A nanobody against an algal FAS1 domain

A glutamate stood out among the small, uncharged side chains on the strands of this site, part of a FAS1 domain-containing protein from Chlamydomonadales. All structures and binding effects described here were predicted by computation, and none is an experimental finding.

Target: MATSVLSSAPMSWGSAAASAAGLDADLLNKISTVFVPSDDAIKAYVASSGVTTADLASGSGKTAVTAHVIPNKTLTSADFPSGSSTYETVAGSPLIVTNTGGQLTVSSGSITANVIQADISTGNATIFLIDRVLAPVA

Starting nanobody: QVQLVESGGGLVQAEGSLRLSCLVSGDIPSTFIIGWYRQAPGKQREFVARINSEDRARYADSVRGRFTISKDNSKKTLYLQMGSLQPEDTAVYYCRLYSPPDYWGQGTQVTVSS

The predicted pose of the binder on its target:
Amino acid sequence: MATSVLSSAPMSWGSAAASAAGLDADLLNKISTVFVPSDDAIKAYVASSGVTTADLASGSGKTAVTAHVIPNKTLTSADFPSGSSTYETVAGSPLIVTNTGGQLTVSSGSITANVIQADISTGNATIFLIDRVLAPVA
Amino acid sequence: QVQLVESGGGLVQAEGSLRLSCLVSGDIPSTFIIGWYRQAPGKQREFVARINSEDRARYADSVRGRFTISKDNSKKTLYLQMGSLQPEDTAVYYCRLYSPPDYWGQGTQVTVSS
Repeated sequence: MATSVLSSAPMSWGSAAASAAGLDADLLNKISTVFVPSDDAIKAYVASSGVTTADLASGSGKTAVTAHVIPNKTLTSADFPSGSSTYETVAGSPLIVTNTGGQLTVSSGSITANVIQADISTGNATIFLIDRVLAPVA
Repeated sequence: QVQLVESGGGLVQAEGSLRLSCLVSGDIPSTFIIGWYRQAPGKQREFVARINSEDRARYADSVRGRFTISKDNSKKTLYLQMGSLQPEDTAVYYCRLYSPPDYWGQGTQVTVSS
């Protein structure tokens, strides 16, 4: 269930990135909240950055993938109160969710992404589809 | 809308201790991260420590084991207990609330004499 949800368009590249970084079904079987860039967002990022599959398998790729994951919380759109809420990610970097009149954005460092589809359940995790990659691979 | 005011800085001898405070005023979210940064003369501002609303803390490698971050929610105050201070800890220390945009205090000077 969890892996097949990720491998569906528009998240097929997100699923491939998680697998390449070694963060497959175990990541999604844990209680978590995951912000997954759309395939379009990943294509734009690859075009501008030149990131390869080998880069995704590196330590930097794992850090980039886990920077999109809030551990130990299955948060839904209803759990984000008006204003900003700041969470630690698996990578350790802070991630900020901002709710403005029901519109959700998520920020990491100087990058802000829109949530384009919310509340995708995998049973143990909630997935939010976003329109930008939040953590660049170094 | 949020203000952060640091205090507790000063001059201290090497191996000494100092406790910094950051008073938070204004409305902050129930889920937050707040922390300390420092800037020595001629250097870029660097991360020191941060703590989340559930009291989970992270530290820069250079201070781990010597500094302890904590908070008192009822007093709306963040603390940094600094022990085993060395001259290289000399800097202006800033409180930061992670938000878009970030809130920063004005800083408090810590000077460690040899």

Numbering runs sequentially along each chain, with no antibody scheme. The binder's CDR1 lay along the target strand from Ser84 to that glutamate, Glu88. CDR2 formed salt bridges to the target's Glu88 and Lys73, and CDR3 reached its Pro94 and Ile96. Each trial mutated the best design so far, called the parent.

The first trial, R58H, replaced a CDR2 arginine that formed a salt bridge with the target's Glu88. The binder's predicted hold on the target was weaker. No reliable pose emerged, but histidine is shorter and mostly neutral, and probably could not sustain the ion pair.

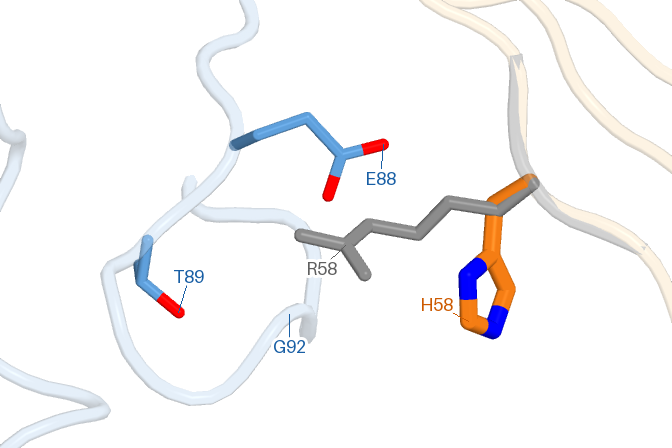
R58H overlaid on the parent's pose near target Glu88, Thr89 and Gly92, with the old side chain gray, the new one orange and target residues blue. Dashes in these pictures mark polar contacts in a single prediction; the text follows the consensus of the predictions, so the two can differ.

N52D+E54I changed two CDR2 residues: Asn52 grazed the target's Glu88, and Glu54 paired with its Lys73. The model suggested that this variant bound worse, and left its placement uncertain. Setting an acid beside Glu88 and removing the partner of Lys73 could each have contributed.

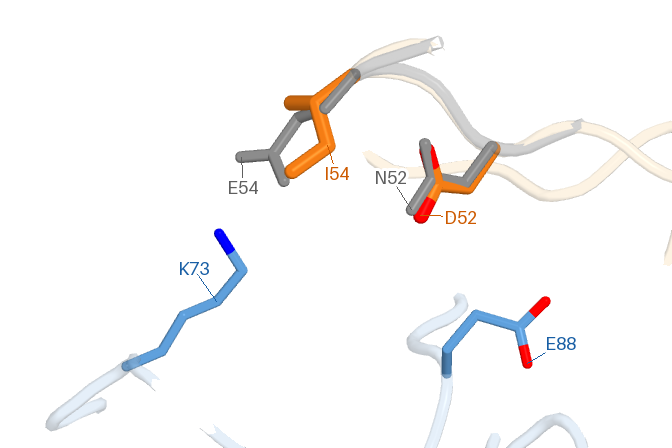
N52D+E54I overlaid on the parent's pose, with target Lys73 and Glu88.

P29I+P100V exchanged two prolines, one in CDR1 resting on the target's Ser84 and one in CDR3 resting on its Ile96. Computed affinity decreased relative to the parent. No pose was dependable; the loops may have lost useful rigidity, but the two effects could not be separated.

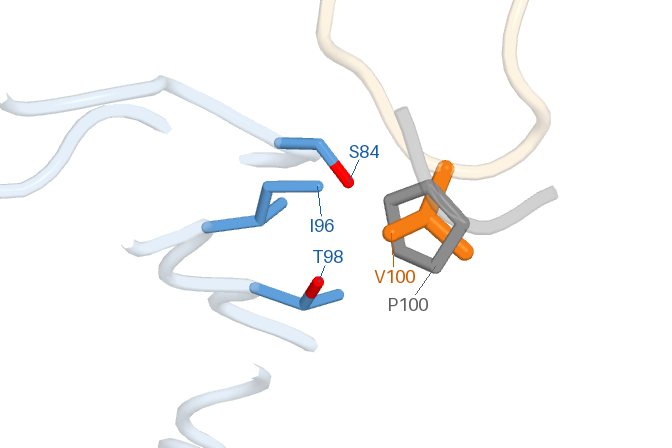
P100V with target Ser84, Ile96 and Thr98.

R50M altered a CDR2 arginine with three target contacts: a salt bridge to Glu88, a hydrogen bond to the Gly92 backbone and packing on Pro94. The result was a weaker predicted binder, with no settled pose. Methionine retains a long hydrocarbon-like chain, so the missing charge and hydrogen-bond donors were the likely cause.

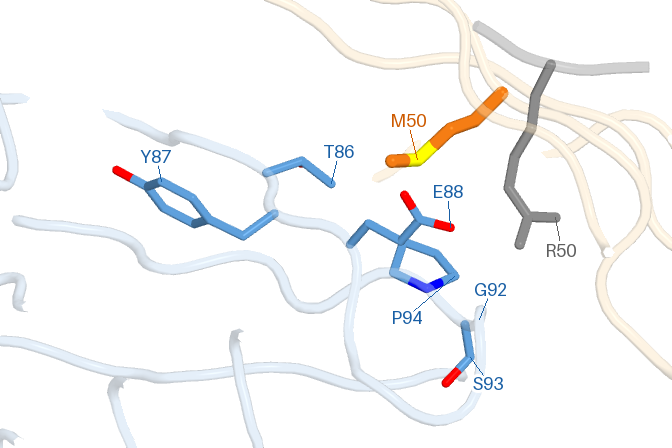
R50M with target Glu88, Gly92, Pro94 and their neighbors.

I33L+R50S changed the same arginine together with Ile33 of CDR1, which lay against the target's Thr86, Tyr87, Glu88 and Pro94. In silico, the pair lowered affinity. The complex could not be modelled with confidence. Losing the arginine may again have been enough, leaving the effect of leucine unknown.

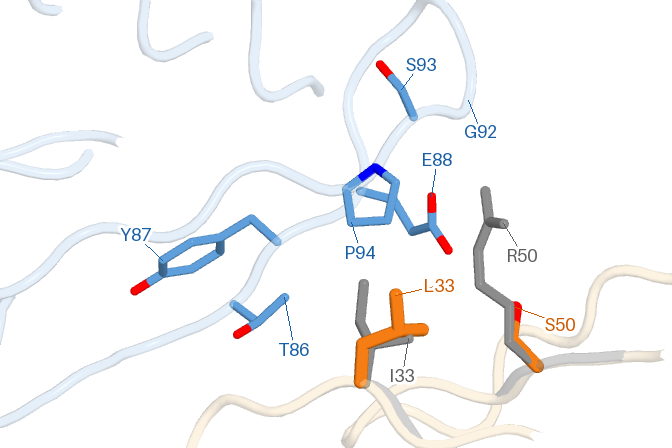
I33L+R50S overlaid on the parent's pose, with target Thr86 to Glu88 and Gly92 to Pro94.

Y98W+P100R altered CDR3, where Tyr98 packed on the target's Pro94 and bonded through its backbone to Thr86, while Pro100 touched the target's Ile96. This form was predicted to grip far more tightly and became the parent. Trp98 kept the tyrosine's contacts. Arg100 still packed on Ile96 and added two hydrogen bonds, from its own backbone to the target's Ser84 and to the backbone of the target's Gly109. The binder's Ile33 lost touch with Tyr87. The new bonds offered a plausible explanation, although this trial could not divide the credit between the mutations.

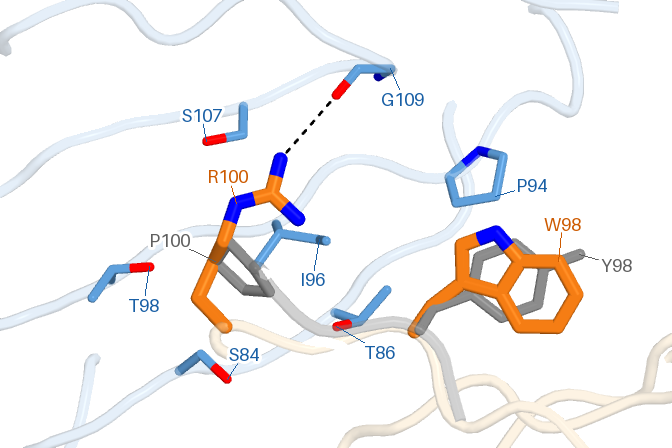
Y98W+P100R with target Ser84, Thr86, Pro94, Ile96, Gly109 and nearby residues.

R100N shortened the new arginine, which spanned the target's Ser84, Ile96 and Gly109. The modelled hold on the target was weaker. Asn100 kept the backbone bond to Ser84 and found a hydrogen bond to the target's Thr98, but lost Ile96 and Gly109. Arginine's length probably allowed it to combine nonpolar packing with a distant polar contact.

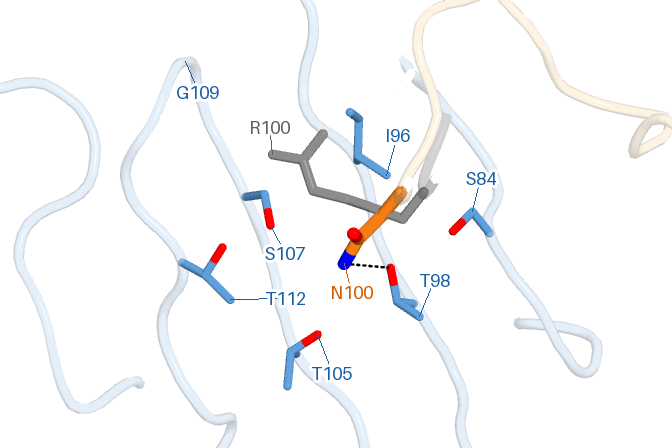
R100N with target Ser84, Ile96, Thr98, Gly109 and nearby residues.

I33A trimmed the CDR1 side chain that now touched the target's Thr86, Glu88 and Pro94. The variant was expected to bind about equally well, and the parent was retained. Ala33 reached only Thr86, which suggested that the rest of the isoleucine's packing contributed little.

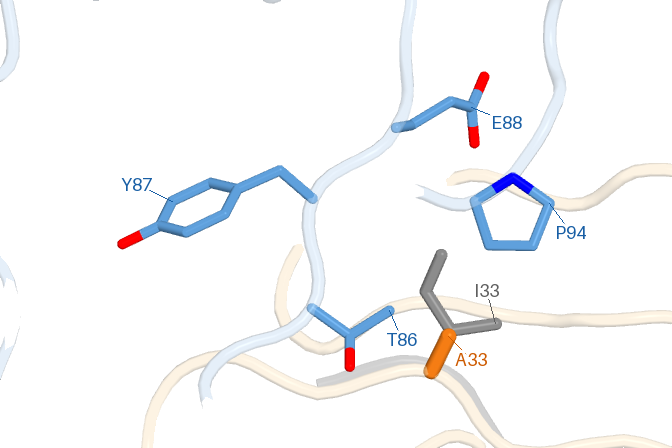
I33A with target Thr86, Tyr87, Glu88 and Pro94.

T31Y enlarged a CDR1 residue that packed on the target's Tyr87 and shared a backbone-to-backbone hydrogen bond with its Thr86. Predicted affinity increased, and the variant became the parent. Tyr31 preserved both contacts and also packed on the target's Lys73, while the binder's Phe32 gained its own backbone bond to Thr86. An aromatic ring suits both another ring and lysine's hydrocarbon stem, and it may have steadied the loop against the strand.

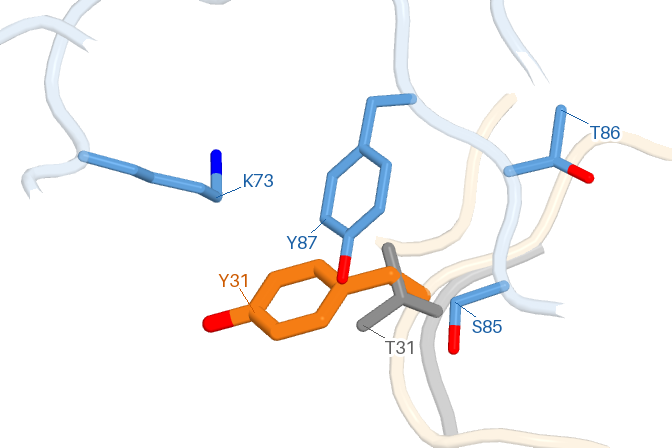
T31Y with target Lys73, Ser85, Thr86 and Tyr87.

P29L replaced the CDR1 proline, by now resting on both Ser84 and Ser85 of the target. The computation made this a far weaker binder and gave no trustworthy pose. Proline's compact ring may have fixed the loop's shape in a way that a larger, flexible chain could not, consistent with the earlier isoleucine variant.

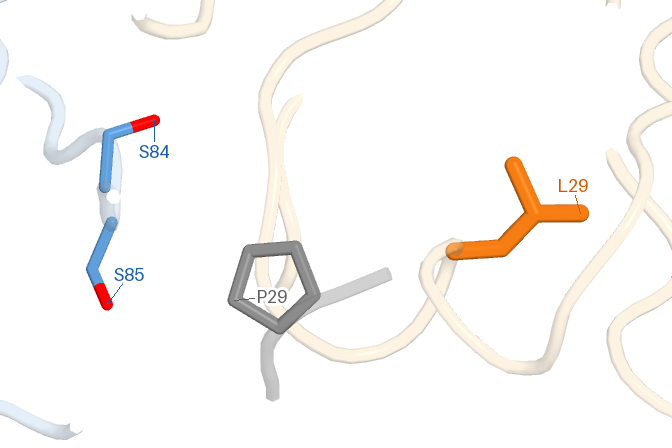
P29L overlaid on the parent's pose, with target Ser84 and Ser85.

R100P restored the original CDR3 proline in place of the arginine contacting the target's Ser84, Ile96 and Gly109. In silico, affinity fell sharply, and the pose became uncertain. Proline has neither a backbone NH nor the reach for Gly109. Because the binder's Trp98 remained, this trial showed that the arginine mattered in its own right.

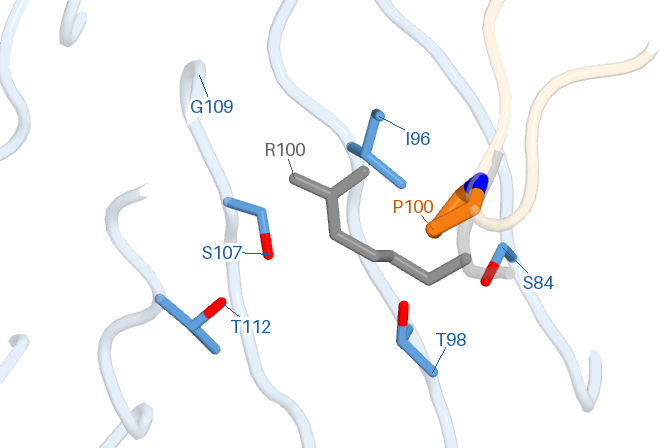
R100P with target Ser84, Ile96, Gly109 and nearby residues.

F32K changed a CDR1 residue whose only target contact was its backbone bond to Thr86. This form was predicted to grip far less tightly. Lys32 lost the bond and merely brushed Thr86, and the binder's Pro29 slipped off the target's Ser85. The phenyl ring had probably supported the loop's shape from within the nanobody.

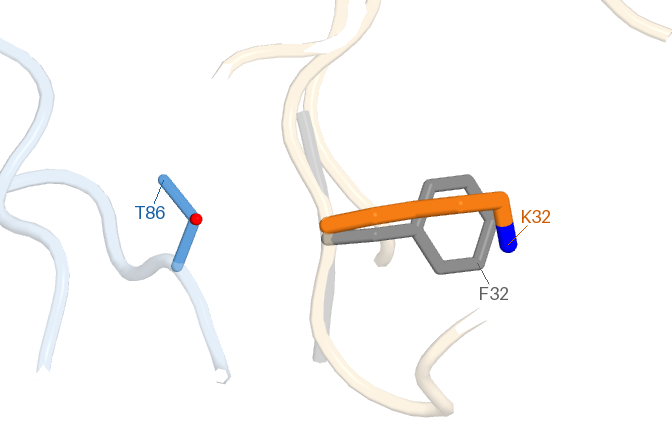
F32K with target Thr86.

Y31R+R56E removed the CDR1 tyrosine lying on the target's Lys73 and Tyr87, and reversed the charge of a CDR2 arginine paired with its Glu88. The computed hold on the target was much weaker. Arg31 kept the Thr86 bond and packed on the target's Ser85 and Tyr87, but brought a positive charge close to Lys73. Glu56 made no lasting contact. The binder's Arg50 gained a salt bridge to Glu88, while its Pro29, Phe32 and Asn52 lost contacts with Ser85, Thr86 and Glu88, respectively. Either charge mismatch could have been responsible.

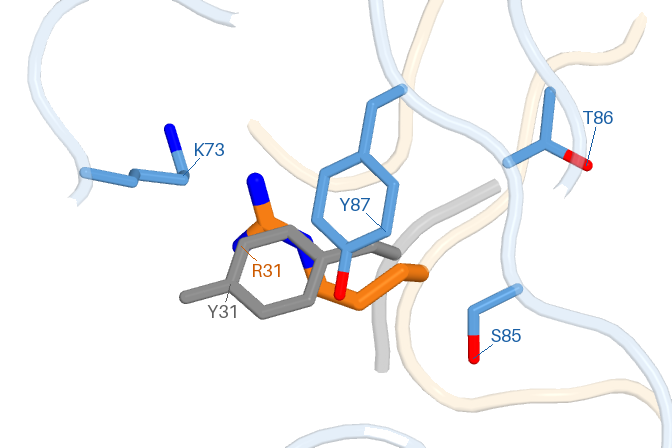
Y31R with target Lys73, Ser85, Thr86 and Tyr87.

R100Y put an aromatic ring where the CDR3 arginine met the target's Ser84, Ile96 and Gly109. The model indicated much poorer binding, with no well-defined pose. Tyrosine has a backbone NH and ample bulk, so those features were apparently insufficient without arginine's flexible chain and charged tip.

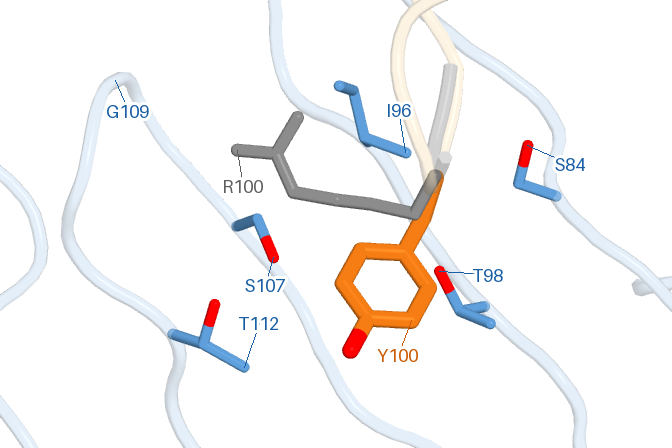
R100Y overlaid on the parent's pose, with target Ser84, Ile96, Gly109 and nearby residues.

F32Y added a hydroxyl to the CDR1 residue whose backbone bonded to the target's Thr86. Predicted affinity roughly matched that of the parent, which was kept. The bond survived, and the binder's Arg50 gained a hydrogen bond to the backbone of the target's Ala138, without evident benefit. This fitted the idea that position 32 needed a supporting ring.

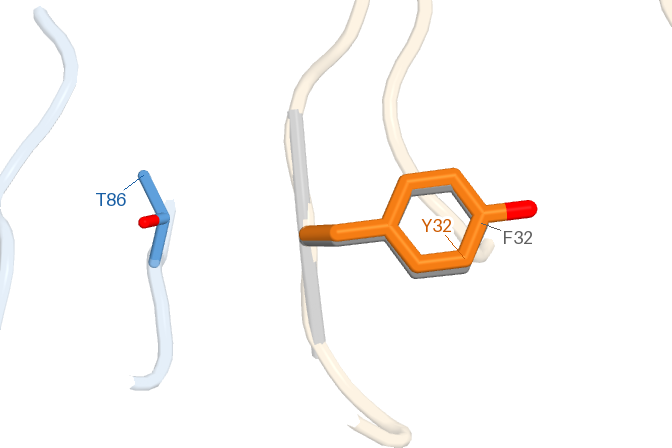
F32Y with target Thr86.

The best design overall carried T31Y+Y98W+P100R. Its interface was modelled with confidence, and its predicted binding was far better than that of the starting nanobody.

Final nanobody: QVQLVESGGGLVQAEGSLRLSCLVSGDIPSYFIIGWYRQAPGKQREFVARINSEDRARYADSVRGRFTISKDNSKKTLYLQMGSLQPEDTAVYYCRLWSRPDYWGQGTQVTVSS

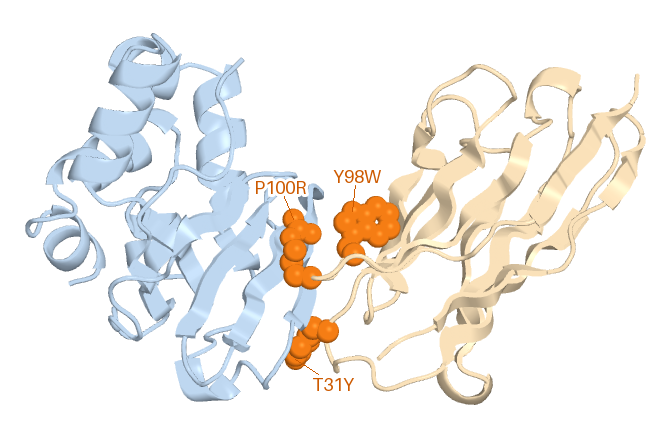
The final complex, with the target pale blue, the binder pale orange and the side chains that differ from the start as orange spheres.

The predictions favored a binder that followed the target's Ser84 to Glu88 strand with backbone hydrogen bonds from positions 31, 32, 98 and 100. In CDR1 this meant proline at 29, tyrosine at 31 against the target's Lys73 and Tyr87, and an aromatic ring at 32, while 33 tolerated alanine. In CDR3 they favored arginine at 100, lying across the target's Ile96 to reach Gly109. Trp98 covered the target's Pro94, though its advantage over tyrosine was never isolated. In CDR2 they favored arginines at 50 and 58 near the target's Glu88 and Gly92. The binder's Asn52, Glu54 and Arg56 also complemented Glu88 and Lys73, but were tested only in paired mutations. The changes to avoid, on these predictions, were replacing Pro29 or the arginines at 50, 58 and 100, putting lysine at 32, and probably placing like charges beside the target's Lys73 or Glu88.